Reading a nanobody interface with a bacterial thioesterase-like protein

The starting design is a 126-residue nanobody, modelled against the strands and adjoining loops of its target, a bacterial fluoroacetyl-CoA-specific thioesterase-like domain-containing protein. All structures and binding outcomes here are computational estimates, and none has been measured.

Target sequence: MLKQGLTGEAAMKVAKGNTAMEVGSGSVPVFATPMLVALMENAAINALKGQLEDGQTTVGMKVDVAHTAATPIDMTVTAHAELVEVEGRRLRFKVTAVDDAGPVGEGTHDRFVVDQAKFMAKVEQKSG

Starting design: QVQLQESGGGLVQPGGSLRLSCAASGFTISGYSLYWVRQAPEKGLEWVSTIYESGTIIYYKDSVKGRFTVSRDNAKNTLYLQMNSLKPEDAAQYYCAKRLDSPGQFLGDFLDNIYRGQGTQVTVSS

Predicted complex (target, then binder):
């Protein structure tokens, strides 16, 4: 049952492969903003585990996130997501993240509930 | 006028417990994420815990996870920190905090962007 208050968590250890320098989102070897966004999306997906009907999944629609502190290699970033709004098939999450020195990001993330087979059939029409 | 007033500190033995309170005035805490931070003698300020406005999302520094519990009572406009299994390394001045309305840094050092109270002293005898 999709209800306000569902929560999920995800964590990622910072390593060379997920730094801004390596992924091309900056010039310094700290946790990349795109990777923070991906982690927060994963937390939101985890909040929905067991809450969707057979054949359903969600796709990301909107990300509005501030990345407010850098995290160095070897530290872990942990993200949480809380479902705060359900509007038809649109789901809005409050997303947050910390490392062991404190908050590193927060914002909102919207996902849309879709039938996976129907969604992919429509997408595949683009490629023929 | 925004004020945060911490209380409940004191002297405890290792393994002991304390419950800190933070009374807020000049604003209602219901719309705010709140934080506990601490400072040991001759050390920098250190983040301890975050509780978000809903009370559903809570974070702890790894070294206190499982021993400390943050909670909020919006009706009493008060933040709490229950500290169990206290260790000598937990001895510090403890502050409750809220984030400033406008973050001051694009890099964002969280600890430079908070308003905190006067603090309450926690001492753990060895």
């Amino acid at each position: 049952m999709l209800k306000q208050g569902l929560t999920g968590e995800a964590a990622m250890k910072v390593a060379k492969g997920n730094t801004a320098m390596e992924v091309g989102s900056g010039s310094v070897p700290v946790f990349a903003t795109p990777m923070l966004v991906a982690l927060m999306e994963n937390a939101a997906i985890n909040a929905l585990k067991g809450q969707l009907e057979d054949g359903q999944t969600t796709v990301g629609m909107k990300v509005d996130v501030a990345h407010t502190a850098a995290t160095p290699i070897d530290m872990t970033v942990t993200a949480h997501a809380e479902l705060v709004e359900v509007e038809g098939r649109r789901l809005r999450f409050k997303v947050t993240a910390v490392d062991d020195a404190g908050p590193v990001g927060e914002g909102t993330h919207d996902r849309f509930v879709v039938d996976q087979a129907k969604f992919m059939a429509k997408v595949e029409q683009k490629s023929g | 006028q925004v004020q945060l007033q911490e209380s409940g500190g004191g002297l405890v033995q290792p393994g002991g417990s304390l419950r800190l309170s933070c009374a807020a005035s000049g604003f209602t805490i219901s719309g705010y994420s709140l934080y506990w931070v601490r400072q040991a003698p001759e050390k920098g300020l250190e983040w301890v815990s975050t509780i978000y406005e809903s009370g559903t999302i809570i974070y702890y520094k790894d070294s206190v996870k499982g021993r400390f519990t943050v909670s909020r009572d919006n009706a009493k406009n008060t933040l709490y920190l229950q500290m169990n299994s206290l260790k000598p390394e937990d001895a510090a001045q403890y502050y409750c905090a809220k984030r400033l309305d406008s973050p001051g840094q694009f890099l964002g050092d969280f600890l430079d962007n908070i308003y905190r109270g006067q603090g309450t002293q926690v001492t753990v005898s060895s």

Numbering is sequential along each chain, with no antibody scheme applied. In the binder's CDR2, Y59 lies across target T78, H80, T96, A97 and V98. Nearby, binder Y52 meets target T96, while binder S54, T56 and I57 gather around target E82. Framework W47 covers target V98 and D100 to P103, and framework K61 and D62 engage target D100. Binder Y35 and F110 rest against target P103.

Each variant is made from the baseline, the best design so far, and compared with it. Edited residues always belong to the binder.

1. Problem: Do I57->H and Y59->L together make a better or a worse binder? Solution: A far worse binder, by prediction. In the baseline, I57 rests on target H80 and E82, and Y59 hydrogen-bonds to target H80 and T96. Leucine cannot make those side-chain bonds, but the variant has no reliable placement, and neither edit can be blamed alone.

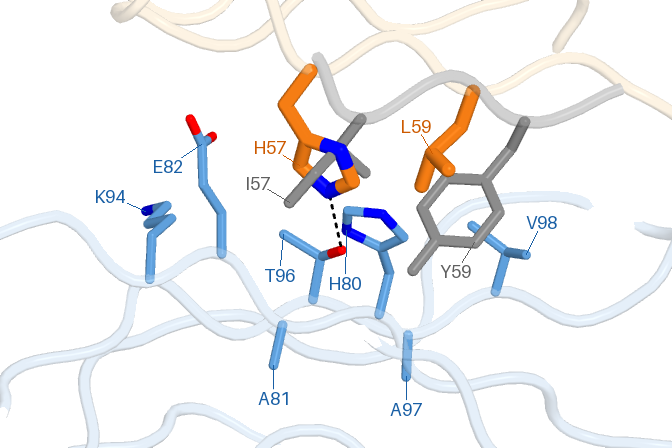
I57->H and Y59->L near target H80, E82, T96 and V98, with old side chains gray, new ones orange and target residues blue. Here and below, any dashes link polar atoms that lie close in one sampled model; the discussion ignores those that don't recur across predictions.

2. Problem: Briefly, what does I57->R do to binding? Solution: It is predicted to impair it. Arginine might seem a partner for target E82, but no dependable pose emerges. The spot against target H80 and E82 may suit a compact, nonpolar side chain better.

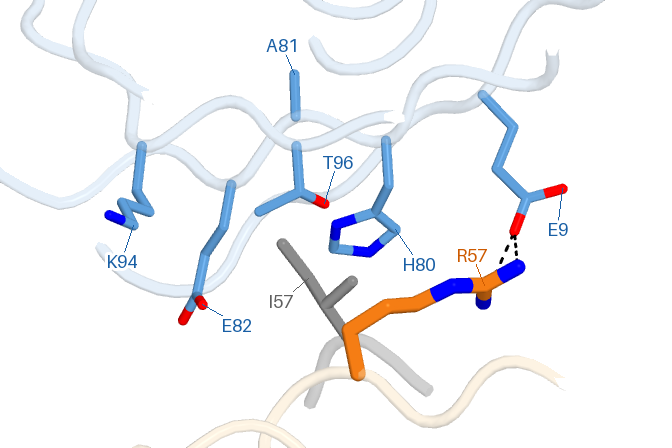
I57->R near target H80, E82, K94 and T96.

3. Problem: How would you describe the impact of D109->S on binding? Solution: Negligible, as computed, so the baseline stands. Neither residue at this CDR3 position keeps a lasting contact with the target, which probably explains why the charge matters little.

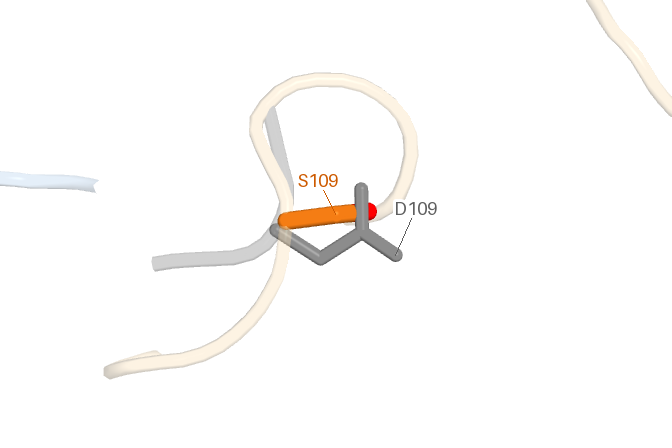
D109->S, with no target residue close enough to show.

4. Problem: Would the binder bind better or worse after T56->R? Solution: Better, the prediction says. Threonine touches only target E82, whereas arginine forms a salt bridge with it and also reaches target G5 and T7. Binder Y52 gains contact with target K94 too. Length and positive charge both plausibly help, and R56 joins the baseline.

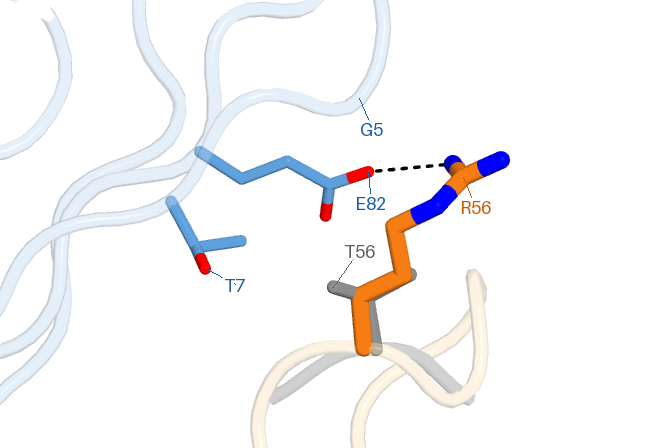
T56->R with target G5, T7 and E82.

5. Problem: Can you assess whether I58->L makes a better or a worse binder? Solution: A worse one, as modelled. Both isomers only graze target H80 from this CDR2 position, so the contacts do not explain the loss.

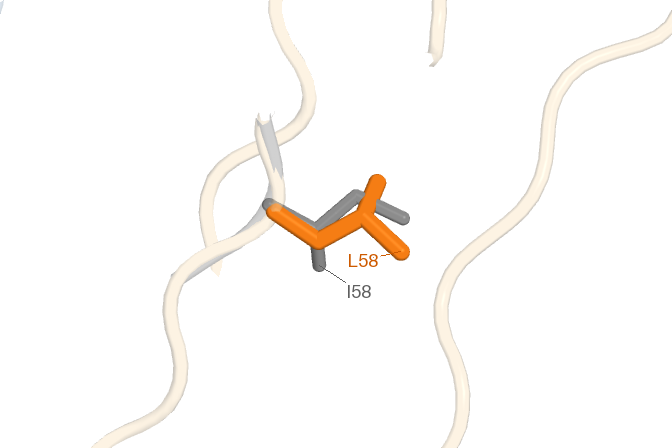
I58->L, with no target residue in drawing range.

6. Problem: In short, what does R99->H mean for binding? Solution: It impairs predicted binding. R99, in CDR3, forms a salt bridge with target E106, while histidine holds no steady contact. Being shorter and mostly uncharged, it presumably cannot sustain the pairing.

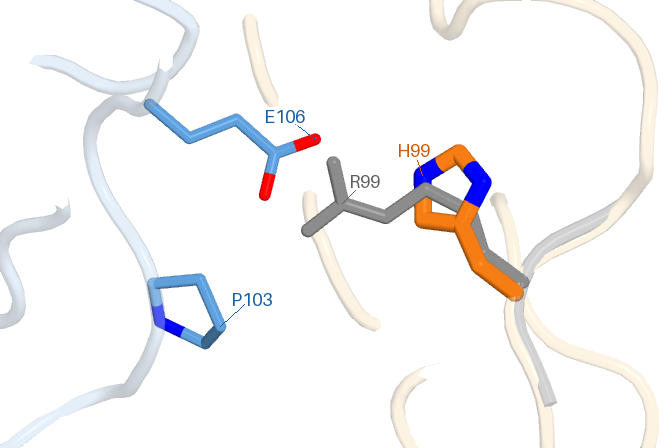
R99->H with target P103 and E106.

7. Problem: What impact would you expect from Y52->K? Solution: A strongly negative one, by prediction. The tyrosine lies against target K94 and T96, and the lysine variant cannot be placed with confidence. Losing the ring and bringing a positive charge near target K94 may both hurt.

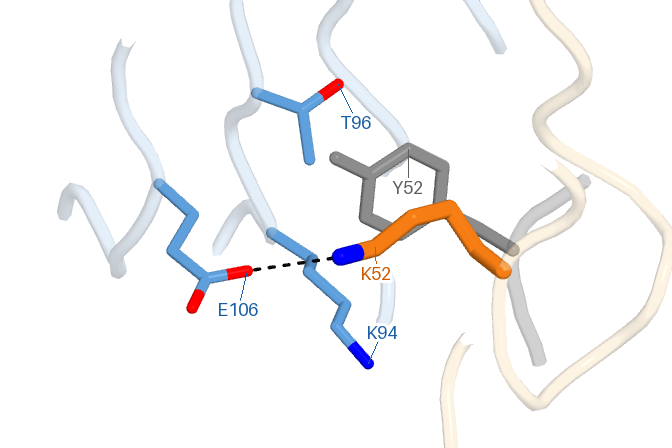
Y52->K with target K94, T96 and E106.

8. Problem: Is binding better or worse after I58->Y and I114->L? Solution: Better, as computed, and both edits enter the baseline. Position 58 still only brushes target H80, and position 114, in CDR3, has no stable target contact before or after. The contacts leave the gain unexplained, and neither edit can claim it alone.

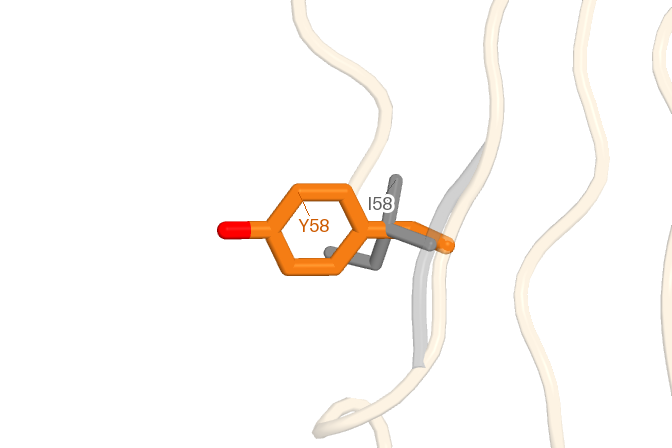
I58->Y, with no target residue near enough to appear.

9. Problem: Does F110->I turn this into a better or a worse binder? Solution: A worse binder, the model suggests. Both side chains reach target P103 from CDR3, but a flat aromatic face probably fits the proline ring better than a branched chain does.

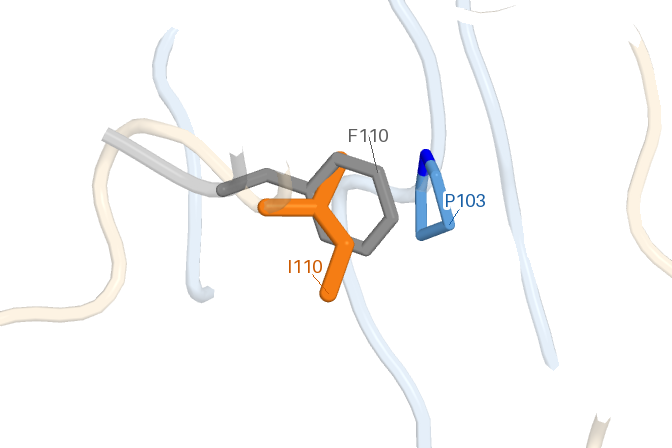
F110->I beside target P103.

10. Problem: Briefly, how does Y59->K affect binding? Solution: It is predicted to impair it severely. Y59 spans the target's strands and hydrogen-bonds to both backbone and side chain of target H80 and T96. The lysine variant has no trustworthy pose, perhaps because a flexible, charged chain cannot replace a rigid ring and its hydroxyl.

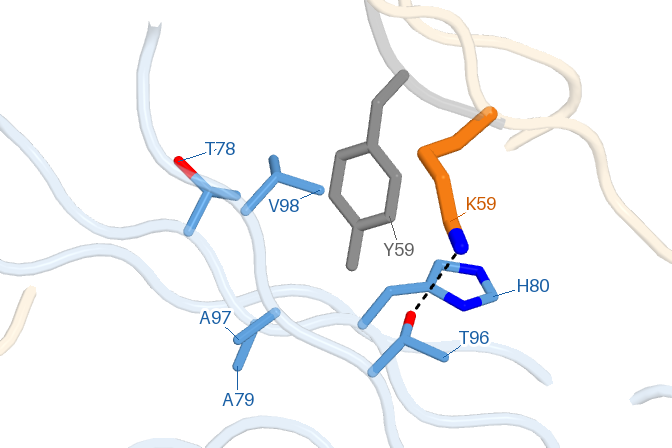
Y59->K with target T78, H80, T96, A97 and V98.

11. Problem: How would you describe the joint impact of S54->L and I57->V? Solution: Strongly negative, as modelled. Leucine lacks the hydroxyl that S54 offers target E82, and valine has less surface than I57 to lay on target H80 and E82. Either could matter, and the new contacts are too uncertain to read.

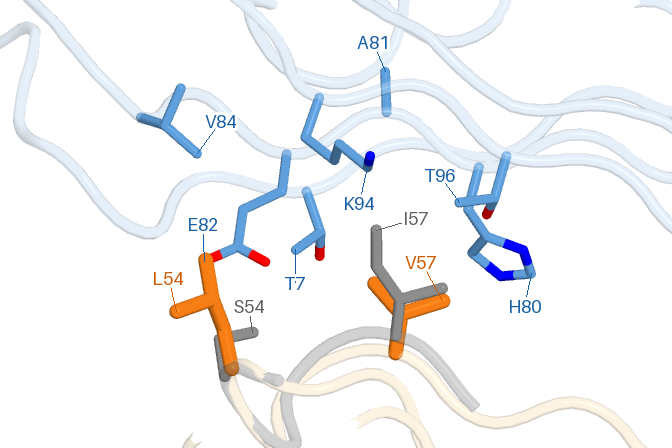
S54->L and I57->V near target T7, H80, E82 and V84.

12. Problem: Would the binder do better or worse with S54->R? Solution: Far worse, according to the prediction. Serine hydrogen-bonds to target E82, and with arginine no convincing pose is found. Binder R56 already pairs with that glutamate, so a second long, positive side chain may crowd the site.

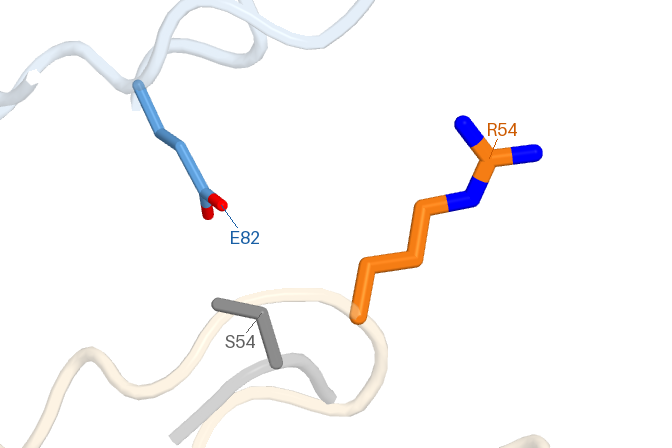
S54->R beside target E82.

13. Problem: Could you judge whether F110->V gives a better or a worse binder? Solution: A worse one, by computation. Valine keeps the contact with target P103, as isoleucine does, which strengthens the inference that the aromatic ring matters.

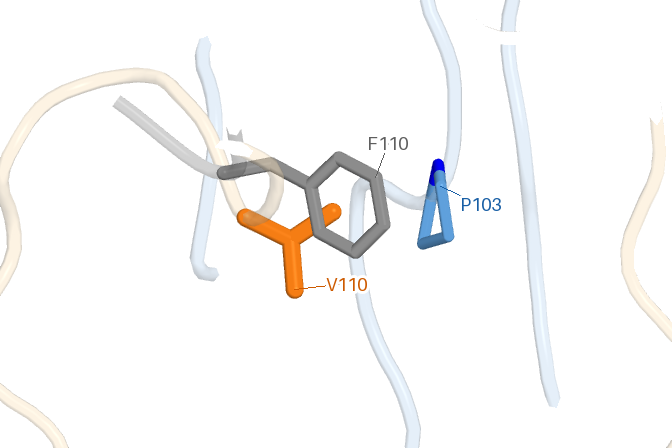
F110->V beside target P103.

14. Problem: What does I57->N do to binding? Solution: It sharply impairs predicted binding. Asparagine still touches target H80 but loses target E82, and binder Y59 no longer rests on target A97. Isoleucine's nonpolar bulk may both fill this spot and help seat the tyrosine.

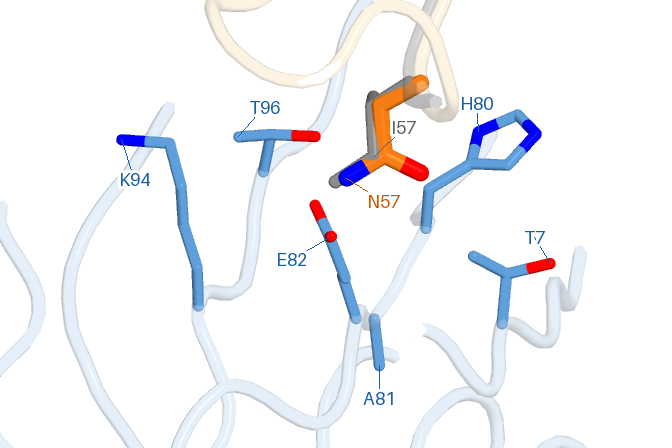
I57->N near target H80, E82, K94 and T96.

15. Problem: How would you rate the impact of Y59->F? Solution: Strongly negative, in the model. Only the hydroxyl is removed, yet the binder can no longer be placed reliably. This suggests that the hydrogen bonds to target H80 and T96 are central, and that the ring alone is insufficient.

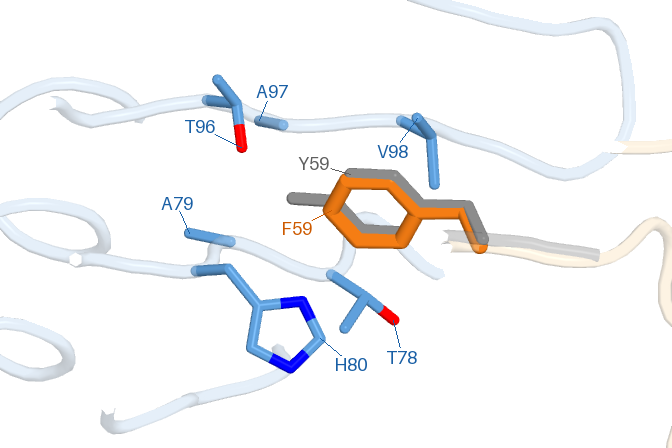
Y59->F with target T78, H80, T96, A97 and V98.

16. Problem: Would the binder bind better or worse after G108->H? Solution: Neither; it is expected to be similar, and the baseline keeps glycine. A backbone-to-backbone hydrogen bond from CDR3 to target T68 gives way to a glancing touch. The contacts do not show why that costs so little.

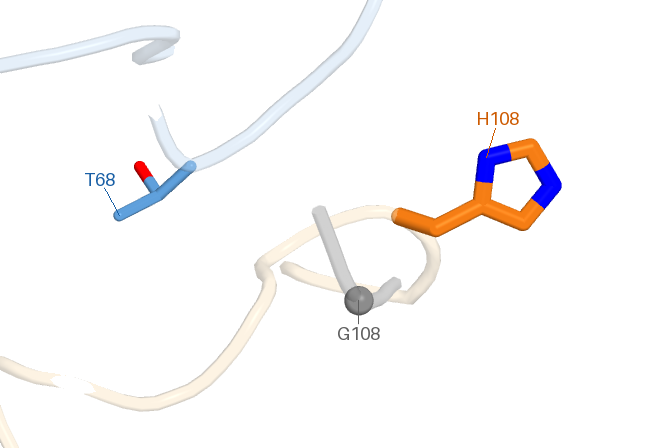
G108->H beside target T68.

17. Problem: Does R99->E make a better or a worse binder? Solution: A far worse binder, by prediction. The salt bridge to target E106 is replaced by two negative charges close together. Repulsion would explain why this costs more than histidine does.

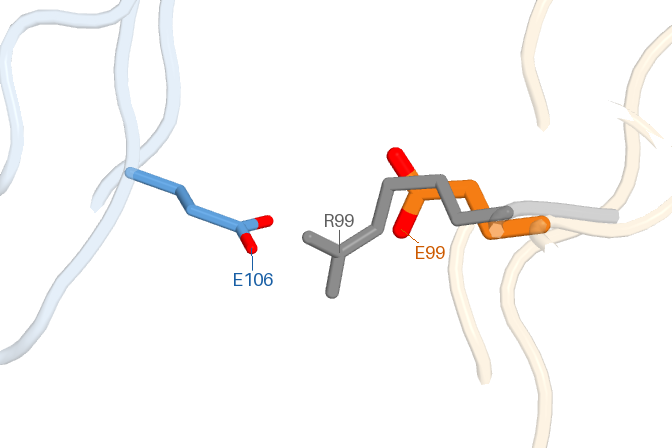
R99->E beside target E106.

18. Problem: Briefly, what does L107->Y do to binding? Solution: It is predicted to improve it, and the edit is kept. In CDR3, tyrosine preserves leucine's packing against target T68 and A69 and adds a hydrogen bond to the backbone of target A70. Binder Y59 also gains a bond to the backbone of target A97, and binder P103 settles against target E106. A ring with a polar tip plausibly anchors the loop better.

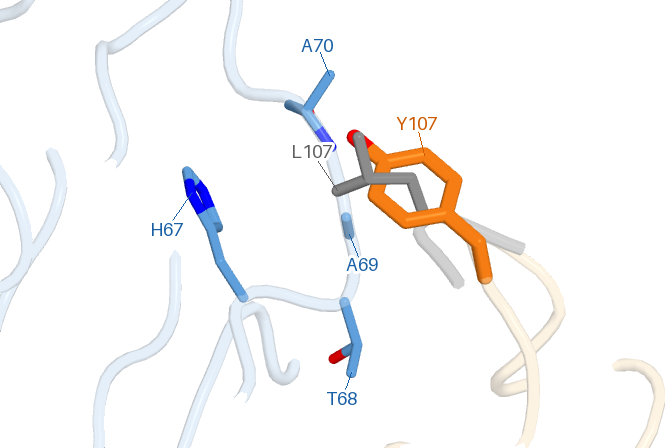
L107->Y with target H67, T68, A69 and A70.

The best design overall carries T56->R, I58->Y, L107->Y and I114->L. Its interface is modelled with confidence, and it is predicted to bind far better than the start.

Final design: QVQLQESGGGLVQPGGSLRLSCAASGFTISGYSLYWVRQAPEKGLEWVSTIYESGRIYYYKDSVKGRFTVSRDNAKNTLYLQMNSLKPEDAAQYYCAKRLDSPGQFYGDFLDNLYRGQGTQVTVSS

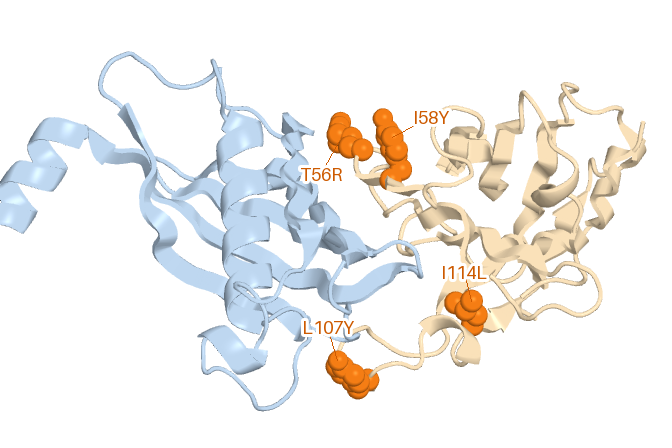
The whole final complex, with the target pale blue, the binder pale orange and side chains that differ from the start as orange spheres.

The predictions favor a binder whose CDR2 fits closely on the target's strands: tyrosine with its hydroxyl at 59, isoleucine at 57, tyrosine at 52, and a small, hydrogen-bonding serine at 54 alongside arginine at 56 to meet target E82. In CDR3 they favor phenylalanine at 110 against target P103, tyrosine at 107 along the target's T68 to A70 loop, and arginine at 99 near target E106. Binder Y58 and L114 are favored as a pair, for unclear reasons. Framework W47, K61 and D62 hold the region around target D100, though no variant tests them.

On the binder, the predictions argue against losing the hydroxyl at 59, polar or charged residues at 57, lysine at 52, bulk at 54, leucine at 58, branched aliphatic residues at 110, and removing or, above all, reversing the positive charge at 99.